# A minibinder for an Oscillospiraceae N-acetyltransferase

A lone tryptophan marked the site on the target, an N-acetyltransferase from Oscillospiraceae. It lay among strands bearing small, aromatic and acidic residues, bordered by helices and loops. All structures and binding changes described here were computed, not measured in the lab.

Target sequence: MNTDITIRTRRLTLVPLSMKYLNSTCEYAMNAENARLMVYLPAESRKEVEDFIKSAQAQWALARPDICEFAVLLEGKHIGGITMYFEGDYTRGELGWIIHRDYWGRGYAAEAAKGMIDYFADAMKLKRFIAHCDEENQASARVMEKLGMTYVETHGGRFNRATDGERREKLYEIKLD

Starting binder, 67 residues: MEKKEIKIRKYKDEDGKEKNFVLLKYRGRVYSQISSDDLTEEQLREKIESLDFEEVVKEFKVYRLYP

The starting binder's C-terminal loop reached that tryptophan, target W97, while its first two strands met the target between S55 and I67. Each design was compared with the parent, the best binder up to that point.

## The C-terminal loop

With Y63N applied in the terminal loop, predicted binding was reduced. Binder Y63 had rested against target F52, and the variant could not be placed reliably. A small amide was probably a poor partner for that aromatic ring.

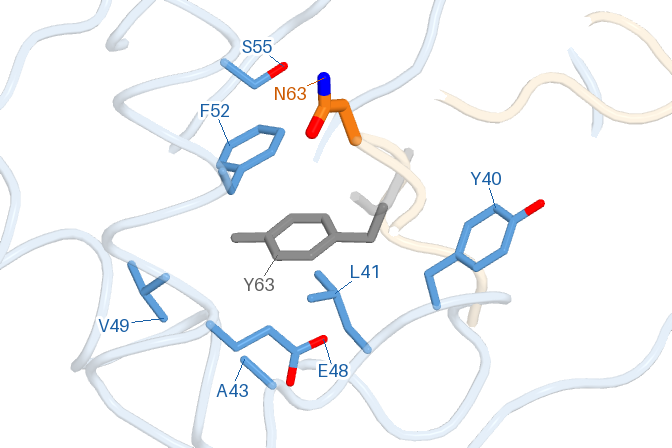
Y63N laid onto the parent's pose near target L41, V49 and F52, with the old side chain gray, the new one orange and target residues blue. Dashes in these pictures mark polar contacts in a single prediction; a bond that most other predictions lack is treated as absent in the text.

The Y63L/Y66F variant, altered twice in the same loop, was predicted to bind more tightly and became the parent. Binder L63 kept target F52 and added L41, A43, E48 and V49, a mostly nonpolar patch suited to leucine. Binder F66 gave up tyrosine's contacts with target V39, stayed beside E94 and reached Y40, L95 and G96. Either mutation could have supplied the gain.

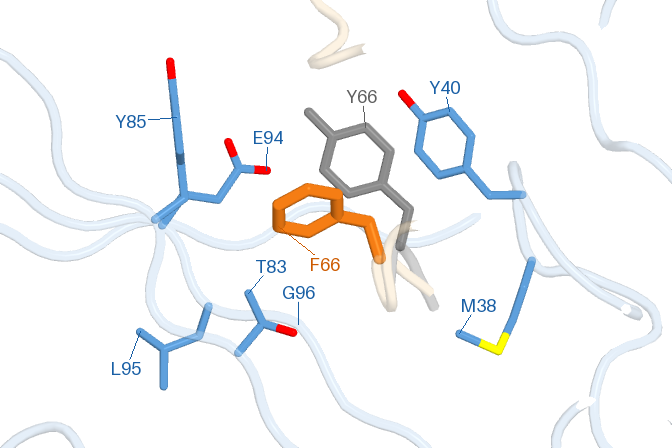
Y66F among target Y40, E94, L95 and G96.

R29V/L65H, in the third strand and terminal loop, was expected to lose affinity. No dependable pose emerged. Binder R29 had formed a salt bridge with target E169, which valine could not make. Binder L65 had nestled among target F52, G81, I82 and I98, a greasy setting that probably suited polar histidine less well.

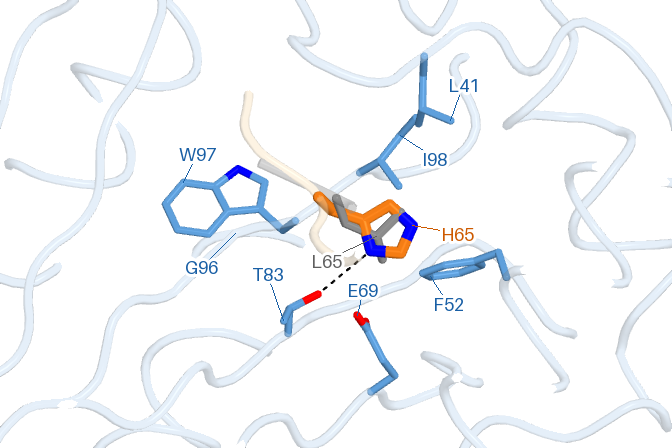
L65H with target F52, G96, W97 and I98.

R9N/L63Y/P67L, spanning the first strand and terminal loop, appeared to impair modelled binding. The pose shifted. Binder N9 lost arginine's salt bridge to target D66, and the restored Y63 lay against target S55 and I67, away from leucine's patch. Binder L67 met target V39 in place of proline's partners G96, W97 and S140. The cost could not be assigned to any one mutation.

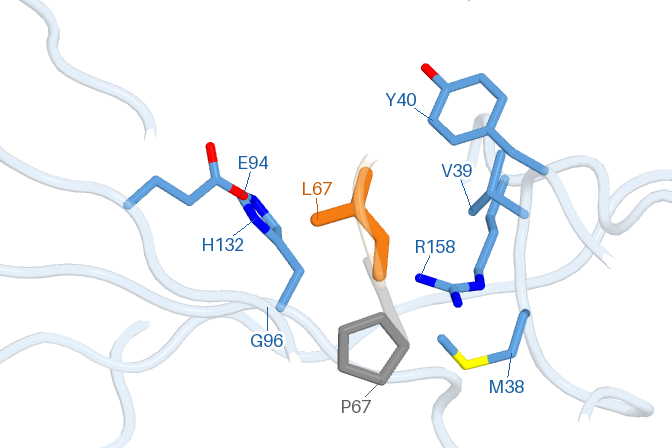
P67L near target V39, G96 and R158.

## The binder's strands and their surroundings

With R29K/F53E applied to the third strand and second helix, predicted binding was reduced. Binder K29 kept the positive charge but only grazed target Y40 and G157, losing the E169 salt bridge and the hydrogen bond to G157's backbone. Binder F53 had leaned on target F159, whereas glutamate found no lasting partner.

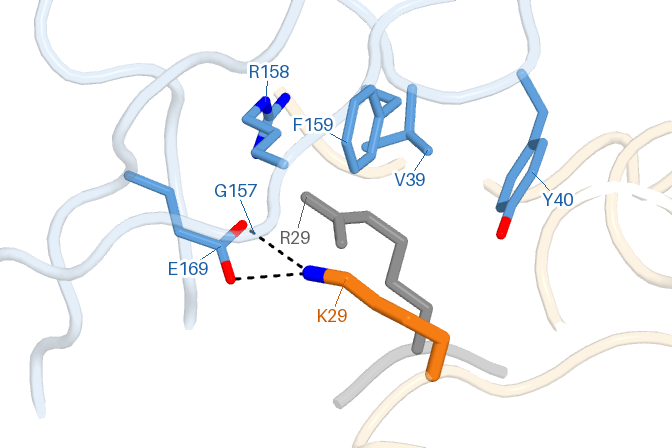
R29K near target Y40, G157 and E169.

The second-strand variant L23Y was predicted to bind less tightly than the parent. Tyrosine touched the same target residues as leucine, D66 and I67, so local contacts did not explain the result. Farther away, binder F66 left target E94, L95 and G96, suggesting that the larger ring had altered how the terminal loop was seated.

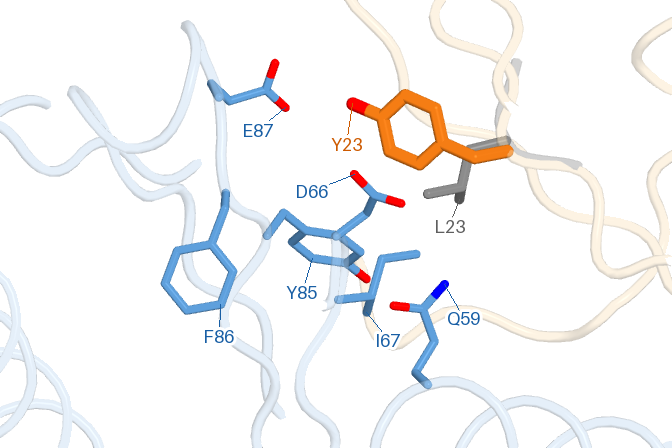
L23Y beside target D66 and I67.

K7I/V62Y, in the first strand and terminal loop, was expected to lose a great deal of affinity. Its placement on the target was uncertain. Isoleucine could not preserve binder K7's salt bridge to target D66, and tyrosine added bulk where binder V62 had only brushed target F52 and S55. Their effects were not separated.

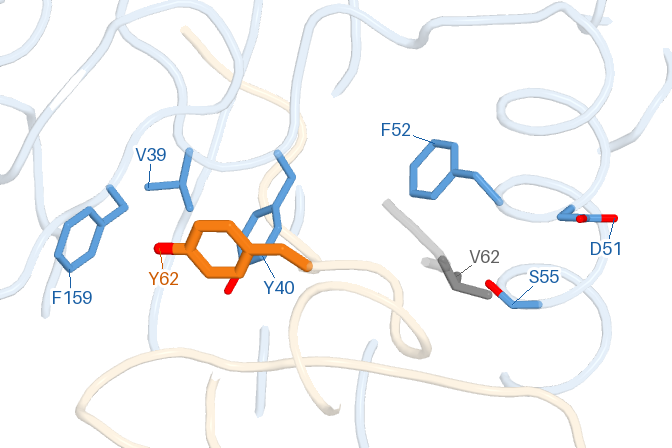
V62Y laid onto the parent's pose near target D51, F52 and S55.

F21L, in the second strand, appeared to improve modelled binding and was carried forward. Phenylalanine had lain against target S55 and Q59; leucine kept Q59 and reached A58 and L62. The smaller, branched side chain probably fitted this nonpolar end of the target helix better. Binder I34 also gained contact with target K54, and binder R9 a hydrogen bond to target R64's backbone.

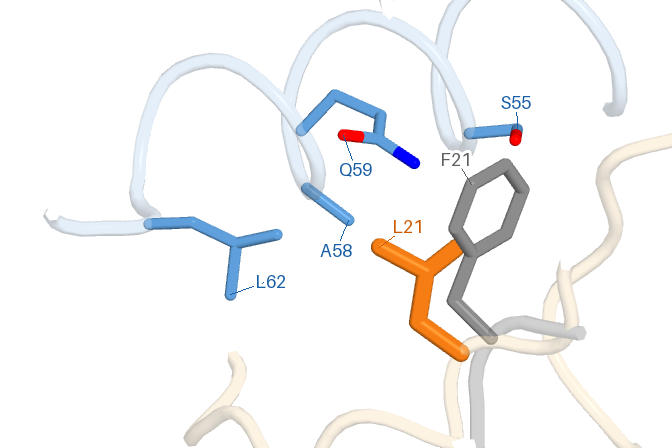
F21L against target S55, A58, Q59 and L62.

With K7H/K10R/R29L applied to the first and third strands, predicted binding was reduced. Binder H7, shorter than lysine and largely uncharged, lost the salt bridge to target D66. Binder R10 lacked even lysine's faint contact with target L62, and binder L29 barely reached target V39 and Y40, against which arginine had lain.

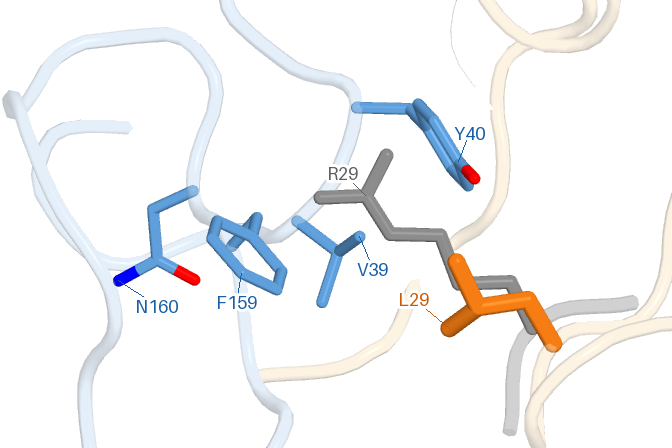
R29L near target V39 and Y40.

The R29F/V30F/P67I variant, altered in the third strand and at the C-terminus, was predicted to bind far less tightly. The model could not settle on a pose. Rings replaced binder R29 and V30, which had adjoined target V39, Y40 and Y85, and may have crowded that surface. Isoleucine also removed the rigid proline that had rested on target W97 and S140.

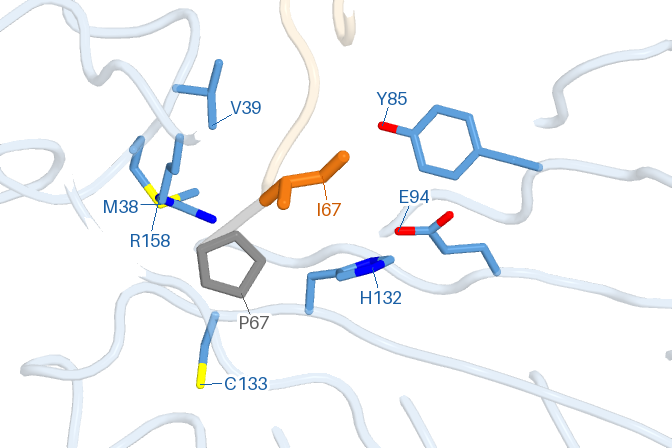
P67I near target H132, C133 and R158.

L21Q/K25Y, both in the second strand, was expected to lose affinity. Binder Q21 hydrogen-bonded to target S55 and Q59 but left A58 and L62. Binder Y25 exchanged lysine's salt bridge with target E87 for a nonionic contact there and a hydrogen bond to F86's backbone. The new bonds apparently did not repay the lost nonpolar and ionic contacts.

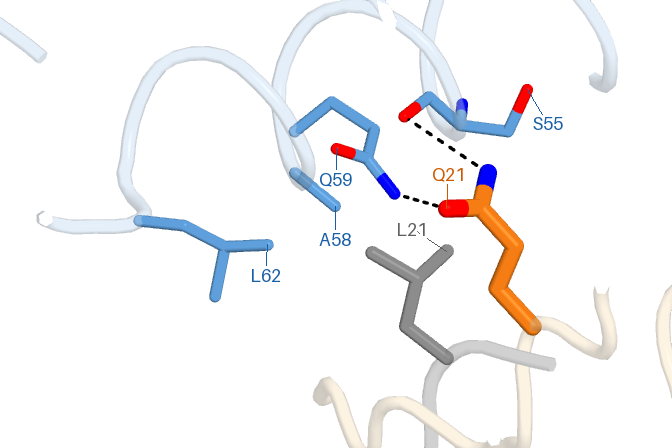
L21Q beside target S55, A58, Q59 and L62.

R9Y, in the first strand, appeared to impair modelled binding. Tyrosine still touched target L62 and hydrogen-bonded to D66, but the salt bridge and the bond to target R64's backbone were gone. Since asparagine had also forfeited the bridge, this acidic spot seemed to prefer a long, positively charged partner.

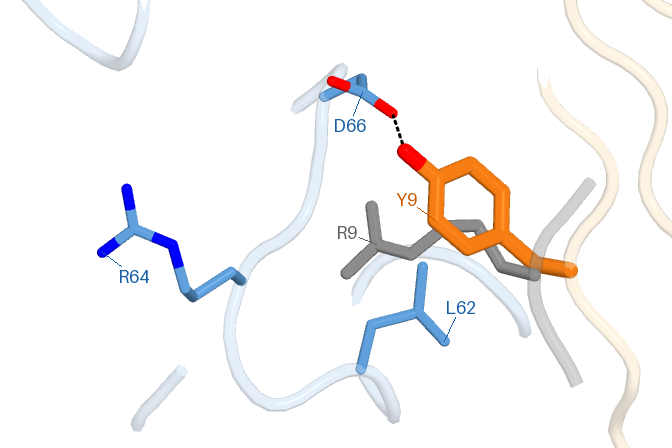
R9Y with target L62, R64 and D66.

With I34S applied in the loop after the third strand, predicted binding was reduced. Isoleucine had covered target K54 and S55, whereas serine only skimmed S55. Even a polar helix face offers hydrocarbon surface, such as lysine's stem, and serine was probably too short to bury it.

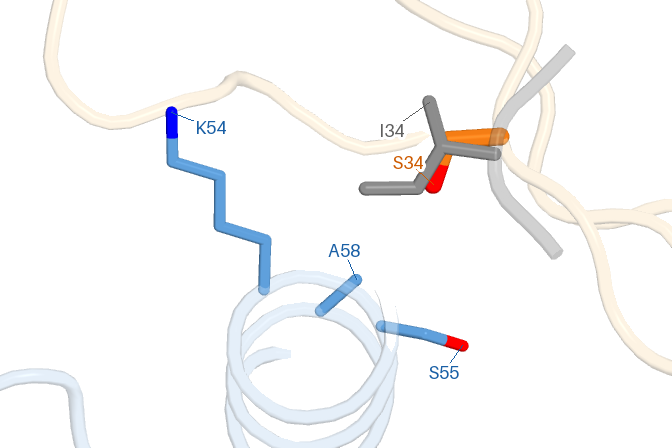
I34S beside target K54, S55 and A58.

## The terminal loop and the adjoining strands

The L21F/K61R/V62F variant, altered in the second strand and terminal loop, was predicted to bind about as tightly as the parent, which was retained. Binder F21 traded target A58, Q59 and L62 for S55. Binder R61 lost lysine's salt bridge to target E44 and made a backbone hydrogen bond to R161, close to its like charge. Binder F62 settled against target D51, F52 and S55, perhaps offsetting the losses; a ring could evidently be accommodated there.

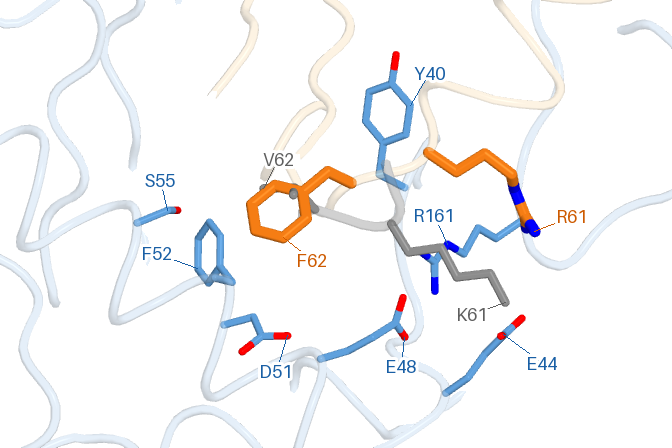
K61R and V62F among target E44, D51, F52, S55 and R161.

Q33A/K61G/F66L, in the third strand and terminal loop, was expected to gain substantial affinity and became the parent. Binder A33, like glutamine, hardly met target S55, and binder G61 surrendered the E44 salt bridge. Binder L66 kept its backbone bonds to target V39 and R158 but lay against V39 instead of Y40, E94 and G96.

Elsewhere, binder S32 gained hydrogen bonds to target S55 and Q59, and binder R27 reached target F159, while binder K7 and K25 lost their salt bridges. Smaller side chains and a flexible glycine may have let the binder settle differently, though no mutation was tested alone.

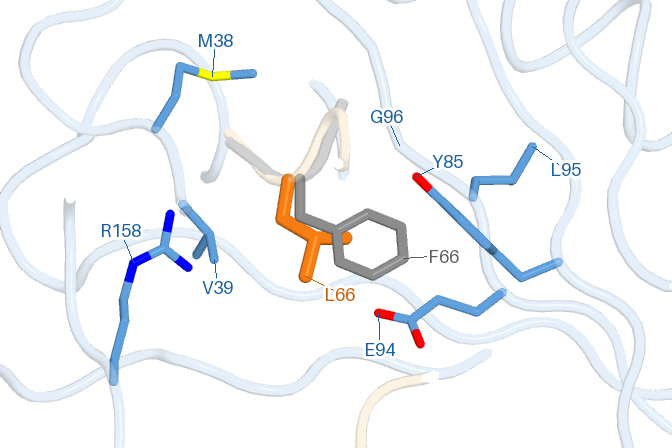
F66L with target V39, E94, G96 and R158.

V30I/L66N, again in the third strand and terminal loop, appeared to improve modelled binding and was carried forward. Isoleucine's extra carbon brought binder position 30 firmly against target I67 and Y85, which valine had only brushed. Binder N66 preserved leucine's contacts and added a hydrogen bond to target E94, a natural partner for an amide. Both were plausible contributors.

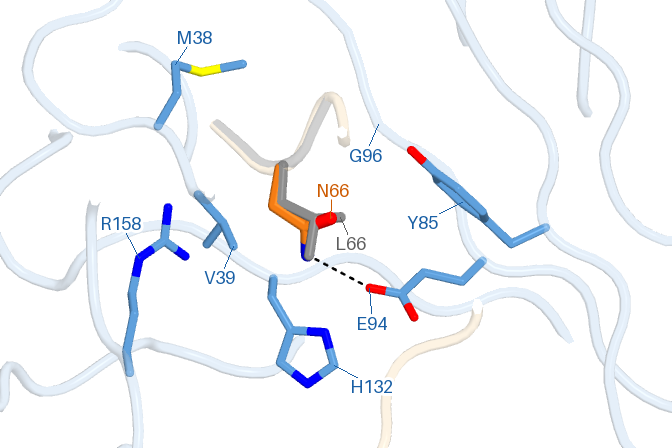
L66N with target V39, E94 and R158.

With K10M applied in the first strand, predicted binding was reduced. Lysine had scarcely reached target L62 and methionine made no persistent contact, leaving the result largely unexplained. An indirect effect was possible, since binder R9 lost its bond to target R64's backbone and binder L21 left target Q59.

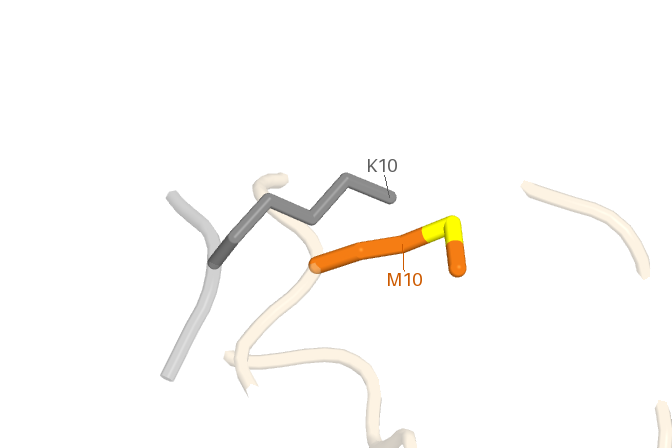
K10M, with no target residue close enough to be drawn.

The R29Q/R64Y variant, altered in the third strand and terminal loop, was predicted to bind far less tightly than the parent. The pose moved. Binder Q29 touched target Y40 but lost the salt bridge to E169. Binder Y64 met target T83 and hydrogen-bonded to E94, giving up arginine's salt bridge there and its contact with Y85. Neutralizing both arginines probably deprived these glutamates of their preferred partners.

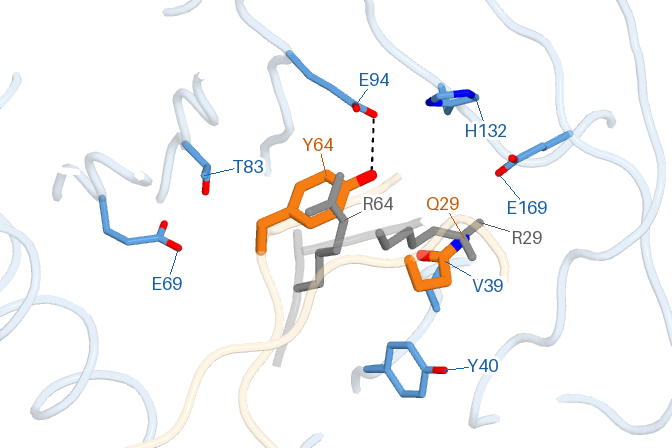
R64Y and R29Q with target Y40, T83, E94 and E169.

## The interface as a whole

The best design carried F21L/V30I/Q33A/K61G/Y63L/Y66N. It had a confidently modelled interface and was predicted to bind far better than the starting binder.

Final binder: MEKKEIKIRKYKDEDGKEKNLVLLKYRGRIYSAISSDDLTEEQLREKIESLDFEEVVKEFGVLRLNP

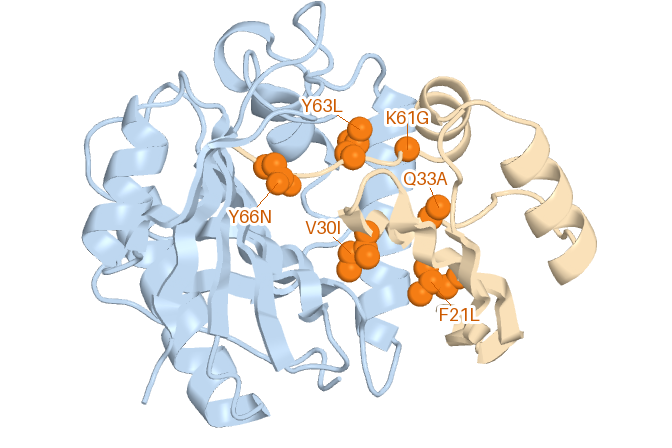
The final complex, with the target pale blue, the binder pale orange and side chains that differ from the start as orange spheres.

The predictions favored a terminal loop with nonpolar anchors: binder L63 against target L41 and F52, L65 beside W97 and I98, and P67 against W97 and S140. Binder position 66 accepted several side chains, with asparagine combining backbone bonds and a hydrogen bond to target E94. Aliphatic residues also suited binder position 21 near target A58 and L62, position 30 on I67 and Y85, and position 34 over K54 and S55.

They also favored arginines at binder positions 9, 29 and 64, facing target D66, E169 and E94, although only position 9 was tested alone. Salt bridges from binder positions 7, 25 and 61 were dispensable in the design that introduced A33, G61 and L66.

By these predictions, a binder for this site should avoid polar replacements at positions 21, 34, 63 and 65, tyrosine at 23, methionine at 10, and loss of the terminal proline or those arginines. The evidence at 21, 65 and 67 for these cautions came from combined mutations. Overall, the modelled target preferred moderately sized hydrophobic side chains on its nonpolar patches and arginine at selected acidic residues.